# Mutations in a minibinder against 8-oxo-dGTP diphosphatase

The starting design was a helical minibinder of 91 residues, modelled with its fourth helix lying against a bacterial 8-oxo-dGTP diphosphatase. All structures and binding outcomes here were computed, and none was measured.

Target sequence: MSPARVSQVAVIILFDGEKMLINLRPKQTYFGGWWEWPGGKVEAGESPEQCARRELREEIGLEAGPLTELEKRVVQHPDREVQLTFFMGRLLPGQQAREGALLHRWVLPAEALEYKFLEGSLPTLKRIIEEKLSPPA

Starting design: SINYYALLSPEDQKDVDEILAEGEPKIGNLTPDQQEEFRELVISTYAFMKKKGKTKEAVRADLKRIFEFAAKIKTDEEFDDFLIFLAILGS

Modelled complex:
Amino acid sequence: MSPARVSQVAVIILFDGEKMLINLRPKQTYFGGWWEWPGGKVEAGESPEQCARRELREEIGLEAGPLTELEKRVVQHPDREVQLTFFMGRLLPGQQAREGALLHRWVLPAEALEYKFLEGSLPTLKRIIEEKLSPPA
Amino acid sequence: SINYYALLSPEDQKDVDEILAEGEPKIGNLTPDQQEEFRELVISTYAFMKKKGKTKEAVRADLKRIFEFAAKIKTDEEFDDFLIFLAILGS
Repeated sequence: MSPARVSQVAVIILFDGEKMLINLRPKQTYFGGWWEWPGGKVEAGESPEQCARRELREEIGLEAGPLTELEKRVVQHPDREVQLTFFMGRLLPGQQAREGALLHRWVLPAEALEYKFLEGSLPTLKRIIEEKLSPPA
Repeated sequence: SINYYALLSPEDQKDVDEILAEGEPKIGNLTPDQQEEFRELVISTYAFMKKKGKTKEAVRADLKRIFEFAAKIKTDEEFDDFLIFLAILGS
């Protein structure tokens, strides 16, 4: 039996005050027009936390303070396992998005339900809303 | 590994067979190994959408769009990224 291919994805739920950062997937990409939290595939030689920070920097141009792991989810398929890690953190002071950043919005967690938000992220979003989760101060 | 096809009702097996028959001729851009991995993911995604209560018409429309994206894949990296994203959506 060959080992299943394992892919890792990291997601960062970044807060500024009570609002969290969501971005729009570009229309010309796979599933363009859906809203999500910043994130992406973990590359060789980096941890999921390092990936989350790199993706936030690349996509939006922001830096987060300390990150905590909110949730880890495993999606199992016949030839592939996908490990998702969701981090929470706070925006460091004195920052603004880079020029050319992806289209993004700062929204209260409940407001994100008004957007076409990725279905795979909805359980985590609903948990944040229902349990009133936020990163430590 | 789970045989999602065998878990489907005979009616759902016929439905997914029709979806596959329509879509698979369009993905000649993929290698045979990629086509087989994608086929298995389409079947498991079908099963997942049905479990969530989507109508057969909604499932068919979604899977048709997924085949259209797959037909545009040019590299192994693009295939890998697409499969990861699709797997997450179908969970």

On binder helix 4, Asp80 formed salt bridges with target Arg5, Lys41 and Arg80, while hydrophobic side chains met the target's strands and loops. Binder helix 2 lay along target residues His77 to Arg80, and helix 3 reached target Tyr30.

## p.Glu40Leu + p.Ile84Met

This mutant was predicted to bind about as strongly as the starting design, which was retained. On helix 2, Leu40 rested against target Pro78, which glutamate had only grazed. On helix 4, Met84 kept isoleucine's contacts with target Ser7, Lys41 and Val82 but exchanged Arg80 for Val9, apparently without net benefit.

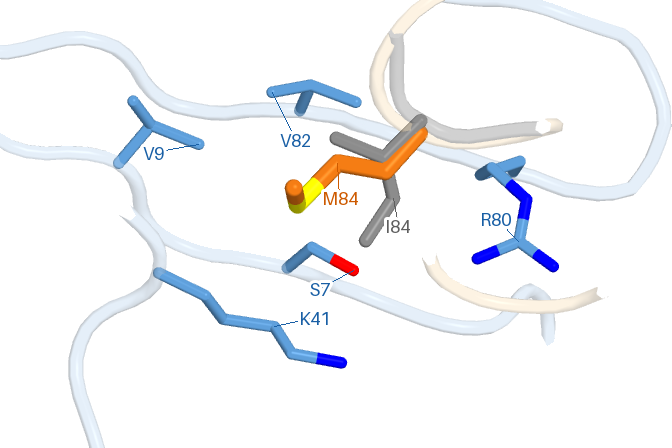
Binder p.Ile84Met, with the old side chain in gray, the new in orange, and target Ser7, Val9, Lys41, Arg80 and Val82 in blue. The close-ups each come from a single predicted structure, whose polar contacts are dashed; the text goes by what most predictions agree on, which may be fewer bonds.

## p.Ala87Ile + p.Leu89Asn

Predicted affinity improved over the starting design, and both helix 4 mutations were carried forward. Ala87 had touched only target His77, whereas the larger isoleucine also reached Val75, Arg80 and Val82. Leu89 had leaned on target Phe31, while asparagine hydrogen-bonded to the backbone of target Gly120. Fuller packing, the new polar bond or both could explain the gain.

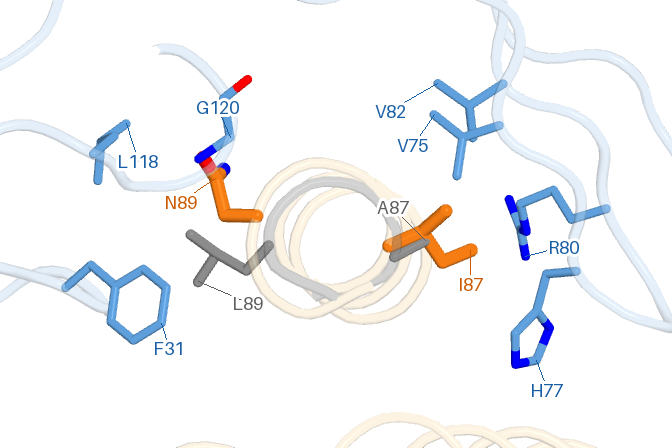
Binder p.Ala87Ile + p.Leu89Asn with target Phe31, Val75, His77, Arg80, Val82 and Gly120.

## p.Lys54Leu + p.Leu86Val

Compared with the best design so far, this mutant showed essentially no change in predicted affinity and was set aside. Replacing the binder's loop residue Lys54 removed a salt bridge to target Glu119, suggesting that this pairing was dispensable. On helix 4, the shorter Val86 touched target Tyr30, where leucine had met Phe31.

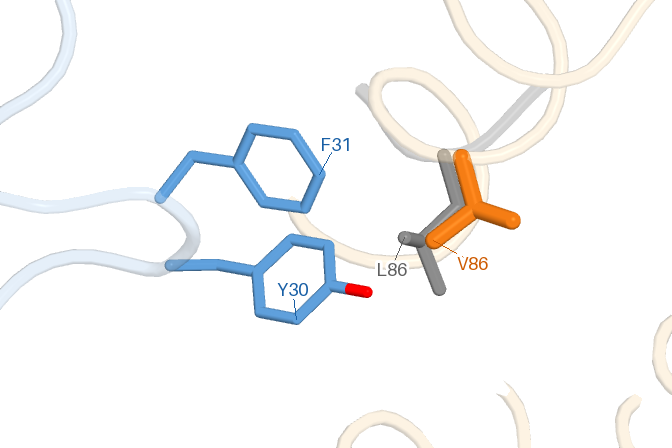
Binder p.Leu86Val beside target Tyr30 and Phe31.

## p.Asp81Ala

For modelled binding, this mutation was neutral, and it was not kept. Asp81 on helix 4 had paired with target Lys41, while alanine made no lasting contact. Binder Asp80 also engaged that lysine, which may have made a second carboxylate redundant.

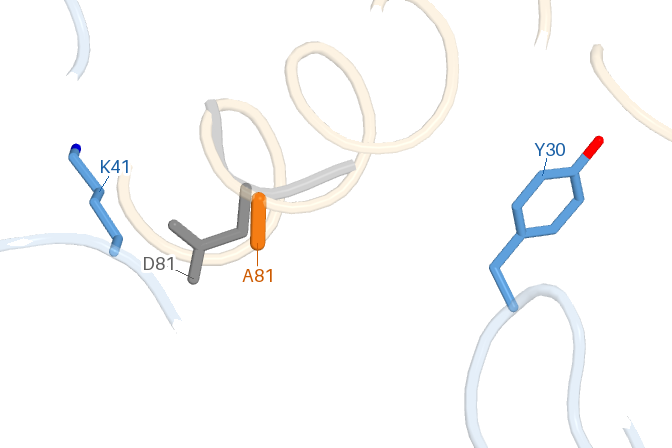
Binder p.Asp81Ala near target Tyr30 and Lys41.

## p.Ile66Ala + p.Phe85Gln

In the predictions, this mutant looked like a better binder than the best design so far, and it took that place. On helix 3, Ile66 had lacked a stable contact, and alanine only brushed target Tyr30. On helix 4, Phe85 had touched target Arg25, Tyr30, Phe31 and Leu118, of which glutamine kept just Arg25.

Elsewhere, binder Phe48 and Ser91 gained contacts with target His77, and binder Asn89 with target Phe31. Removing bulk may have let the helices settle differently, but neither mutation was tested alone.

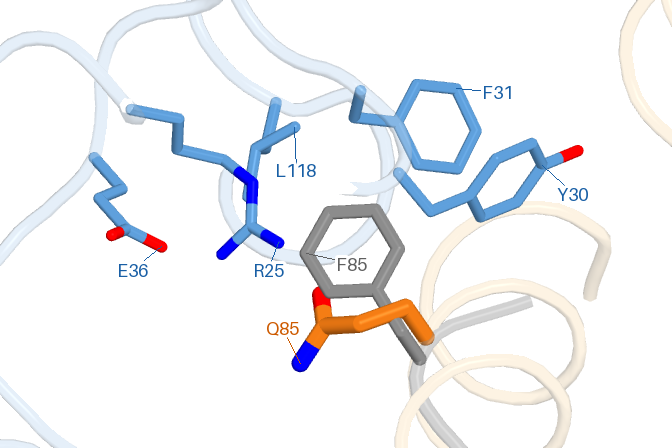
Binder p.Phe85Gln among target Arg25, Tyr30, Phe31 and Leu118.

## p.Asp80Tyr + p.Ile87Leu

This mutant was predicted to bind far less strongly than the best design so far and was dropped. Binder Asp80 had bridged target Arg5, Lys41 and Arg80, but uncharged tyrosine merely lay against Arg80. Leu87 kept target Val75 and His77 while losing Arg80 and Val82. Both the missing charge and the altered branching were plausible causes.

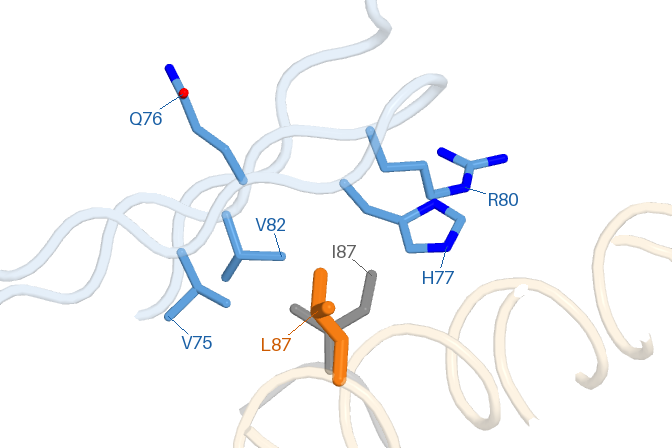
Binder p.Ile87Leu with target Val75, His77, Arg80 and Val82.

## p.Ile2Leu + p.Phe82Arg

Computed affinity was severely compromised, and the pair was discarded. Near the binder's N-terminus, Leu2 lost isoleucine's faint contact with target Pro78. On helix 4, Phe82 had packed against target Tyr30, which arginine scarcely reached, and binder Gln85 also lost target Arg25. Trading an aromatic ring for a charge seemed the likelier cause, although it was not isolated.

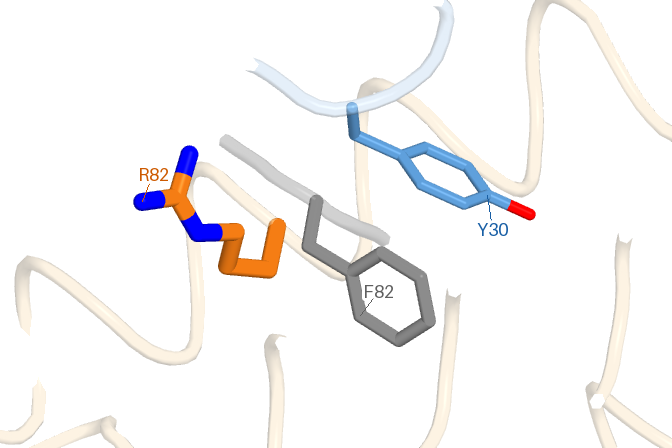
Binder p.Phe82Arg beside target Tyr30.

## p.Phe48Met + p.Phe69Val

Relative to the best design so far, this mutant showed a large loss of predicted affinity, so both phenylalanines stayed. Met48 on helix 2 still touched target His77, but binder Ser91 lost its hydrogen bond to that histidine. On helix 3, Phe69 had covered target Thr29 and Tyr30, while valine reached only Tyr30. Either ring may have supplied packing that its replacement could not match.

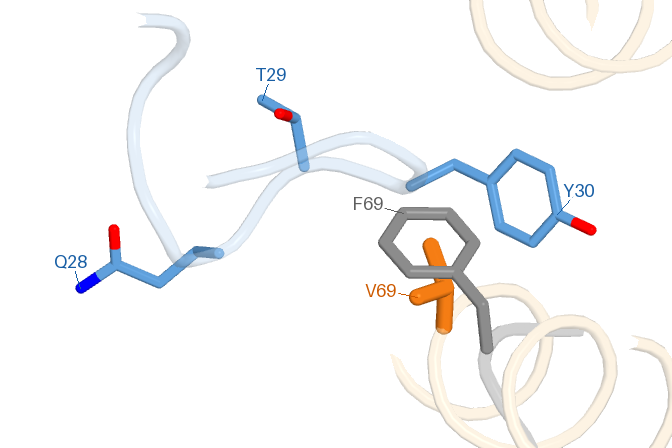
Binder p.Phe69Val near target Gln28, Thr29 and Tyr30.

## p.Leu83Ile

This mutation was neutral for predicted binding and was not adopted. On helix 4, isoleucine pressed against target Arg80, which leucine had only skimmed. Closer contact from an equally large hydrophobic side chain apparently added little.

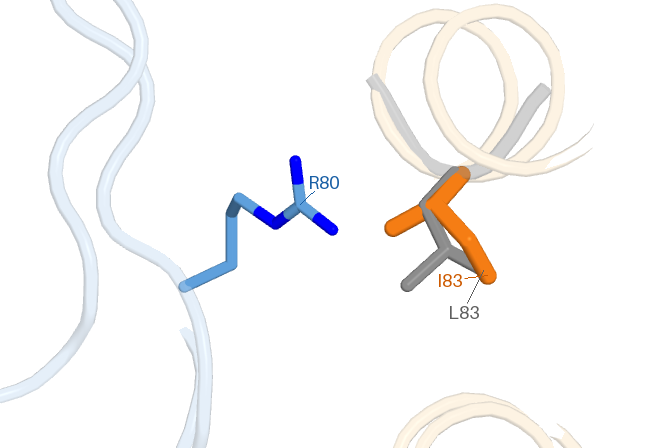
Binder p.Leu83Ile next to target Arg80.

## p.Glu37Arg + p.Asn89Met

As modelled, this mutant looked neither better nor worse than the best design so far, which stood. On helix 2, Glu37 had paired with target Arg80. Arginine paired with target Asp79 instead, but sat near the like charges of Arg5 and Arg80. Met89 kept target Phe31 while giving up Leu118 and the hydrogen bond to Gly120. New contacts, including binder Ser91 against target Val75, may have offset the losses.

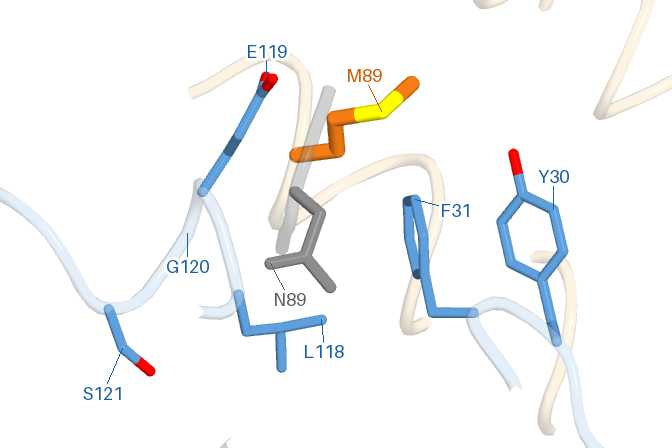
Binder p.Asn89Met with target Phe31, Leu118 and Gly120.

## p.Asp80Glu + p.Ile84Leu

This mutant was expected to bind about as strongly as the best design so far and was not retained. Glu80 preserved the salt bridges to target Arg5, Lys41 and Arg80, suggesting that charge mattered more than length. Binder Leu84 kept target Lys41 but lost Ser7 and Val82, with no evident net cost.

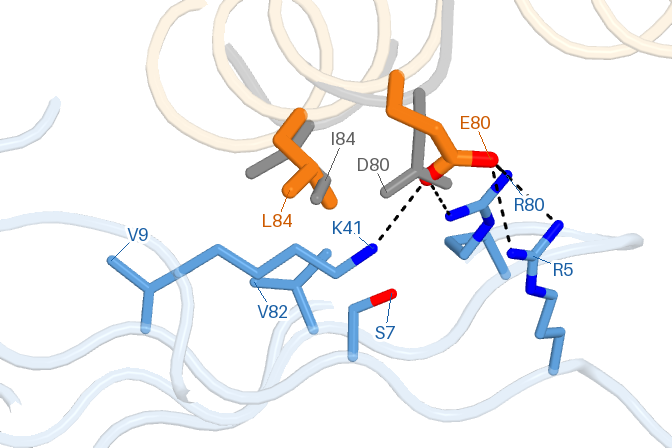
Binder p.Asp80Glu + p.Ile84Leu among target Arg5, Ser7, Lys41, Arg80 and Val82.

## p.Glu36Lys

Predicted affinity was essentially unaltered, and glutamate stayed. Neither side chain at this helix 2 position held a contact with the target, which probably explained why reversing the charge mattered so little.

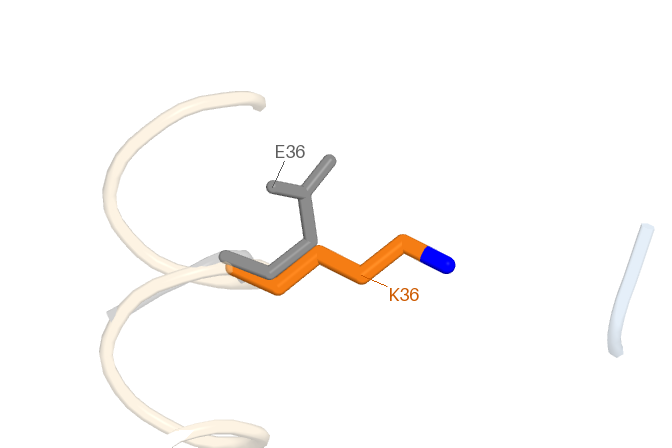
Binder p.Glu36Lys, with no target residue near enough to draw.

## p.Leu41Thr

Against the best design so far, this mutant showed a gain in predicted affinity and was carried forward. Leu41 on helix 2 had packed against target His77, whereas the smaller, polar threonine hardly touched it. Meanwhile, binder Leu83 gained packing with target Arg80, and binder Gln85 with target Tyr30. Less bulk here may have let helix 4 sit better, since the local contact alone did not explain the gain.

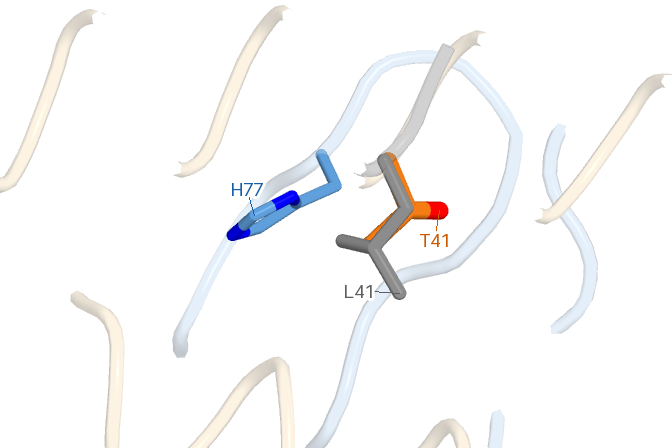
Binder p.Leu41Thr beside target His77.

## p.Ile84Leu + p.Gln85Phe

For computed binding, this pair was strongly detrimental, and it was rejected. Binder Leu84 added target Lys41 to isoleucine's contacts with Ser7 and Val82. Phe85 added target Phe31 and Leu118 to glutamine's contacts with Arg25 and Tyr30. However, binder Asn89 lost target Phe31, and binder Ile88 traded target Leu84 for Val9.

The ring may have crowded its neighbours. That would fit the earlier gain with glutamine at 85 and tolerance of leucine at 84, although each came with a second mutation.

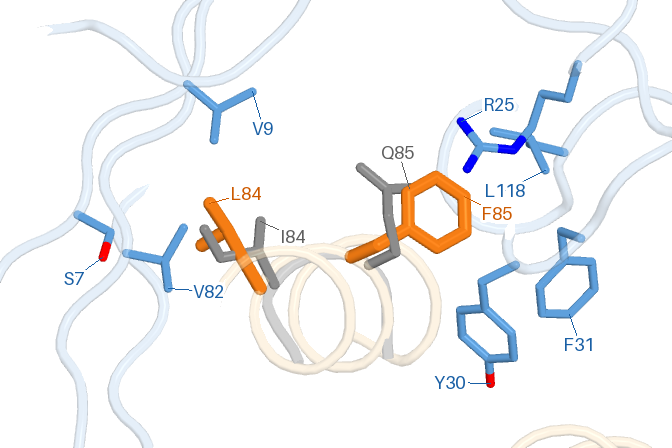
Binder p.Ile84Leu + p.Gln85Phe with target Ser7, Arg25, Tyr30, Phe31, Val82 and Leu118.

## p.Glu40Trp + p.Asp80Glu

In the model, this mutant looked no stronger or weaker than the best design so far and was set aside. Trp40, like glutamate before it, only grazed target Asp79, so its bulk added little interface. Glu80 lost target Lys41 but still bridged Arg5 and Arg80, which may have sufficed.

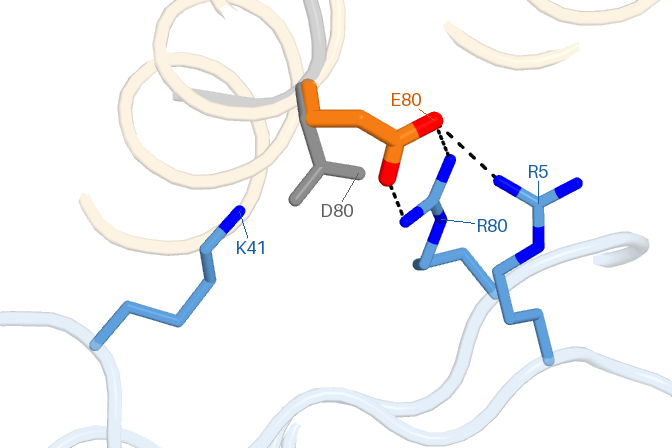
Binder p.Asp80Glu near target Arg5, Lys41 and Arg80.

## p.Ser1Val + p.Arg65Lys

This mutant was predicted to bind about as well as the best design so far and was not kept. At the binder's N-terminus, Val1 retained serine's contact with target Pro78 and added Met1. On helix 3, Lys65 lost arginine's glancing contact with target Tyr30. Both positions seemed peripheral.

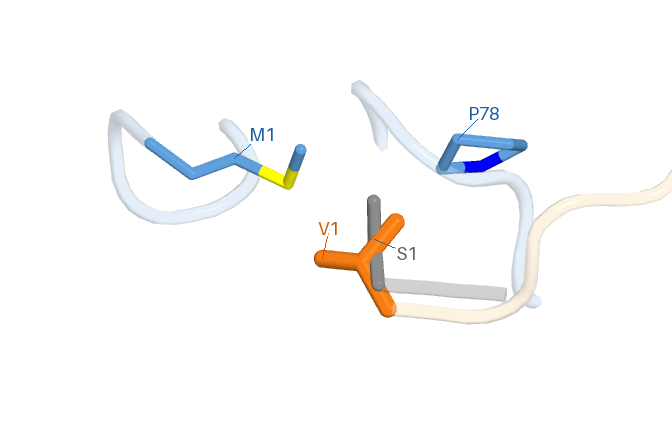
Binder p.Ser1Val with target Met1 and Pro78.

## The final design and what the target favored

The best design overall carried p.Leu41Thr + p.Ile66Ala + p.Phe85Gln + p.Ala87Ile + p.Leu89Asn. It was predicted to bind far better than the start, with a confidently modelled interface.

Final design: SINYYALLSPEDQKDVDEILAEGEPKIGNLTPDQQEEFRETVISTYAFMKKKGKTKEAVRADLKRAFEFAAKIKTDEEFDDFLIQLIINGS

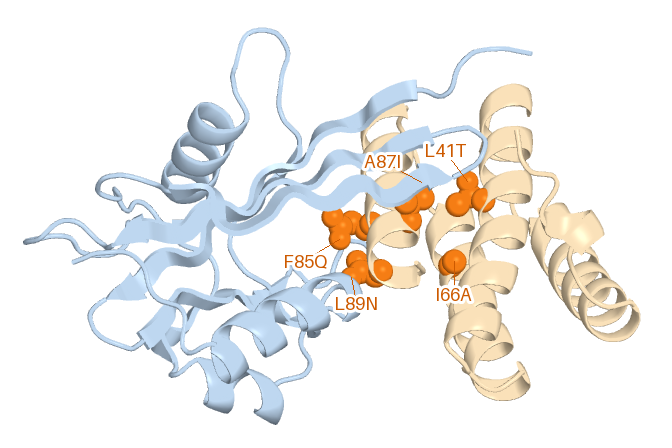
The final complex, with the target in pale blue, the binder in pale orange and side chains that differ from the start as orange spheres.

Binder helix 4 carried most of the interface. The predictions favored an acidic side chain at position 80, facing target Arg5, Lys41 and Arg80, and aliphatic side chains at 84, 87 and 88 against the strands around target Val82. Position 84 accepted methionine or leucine in some combinations, while the better designs held isoleucine at 87. Binder Asn89 offered a hydrogen bond to the target's backbone, although that bond appeared replaceable.

The favored designs also kept aromatic rings at binder positions 69 and 82 against target Tyr30, and at 48 against target His77. They had smaller, polar residues at 41 and 85, although only threonine at 41 was tested alone. The predictions argued against combinations that removed the charge at 80, replaced those aromatic rings or returned phenylalanine to 85, even when the new side chains touched more of the target.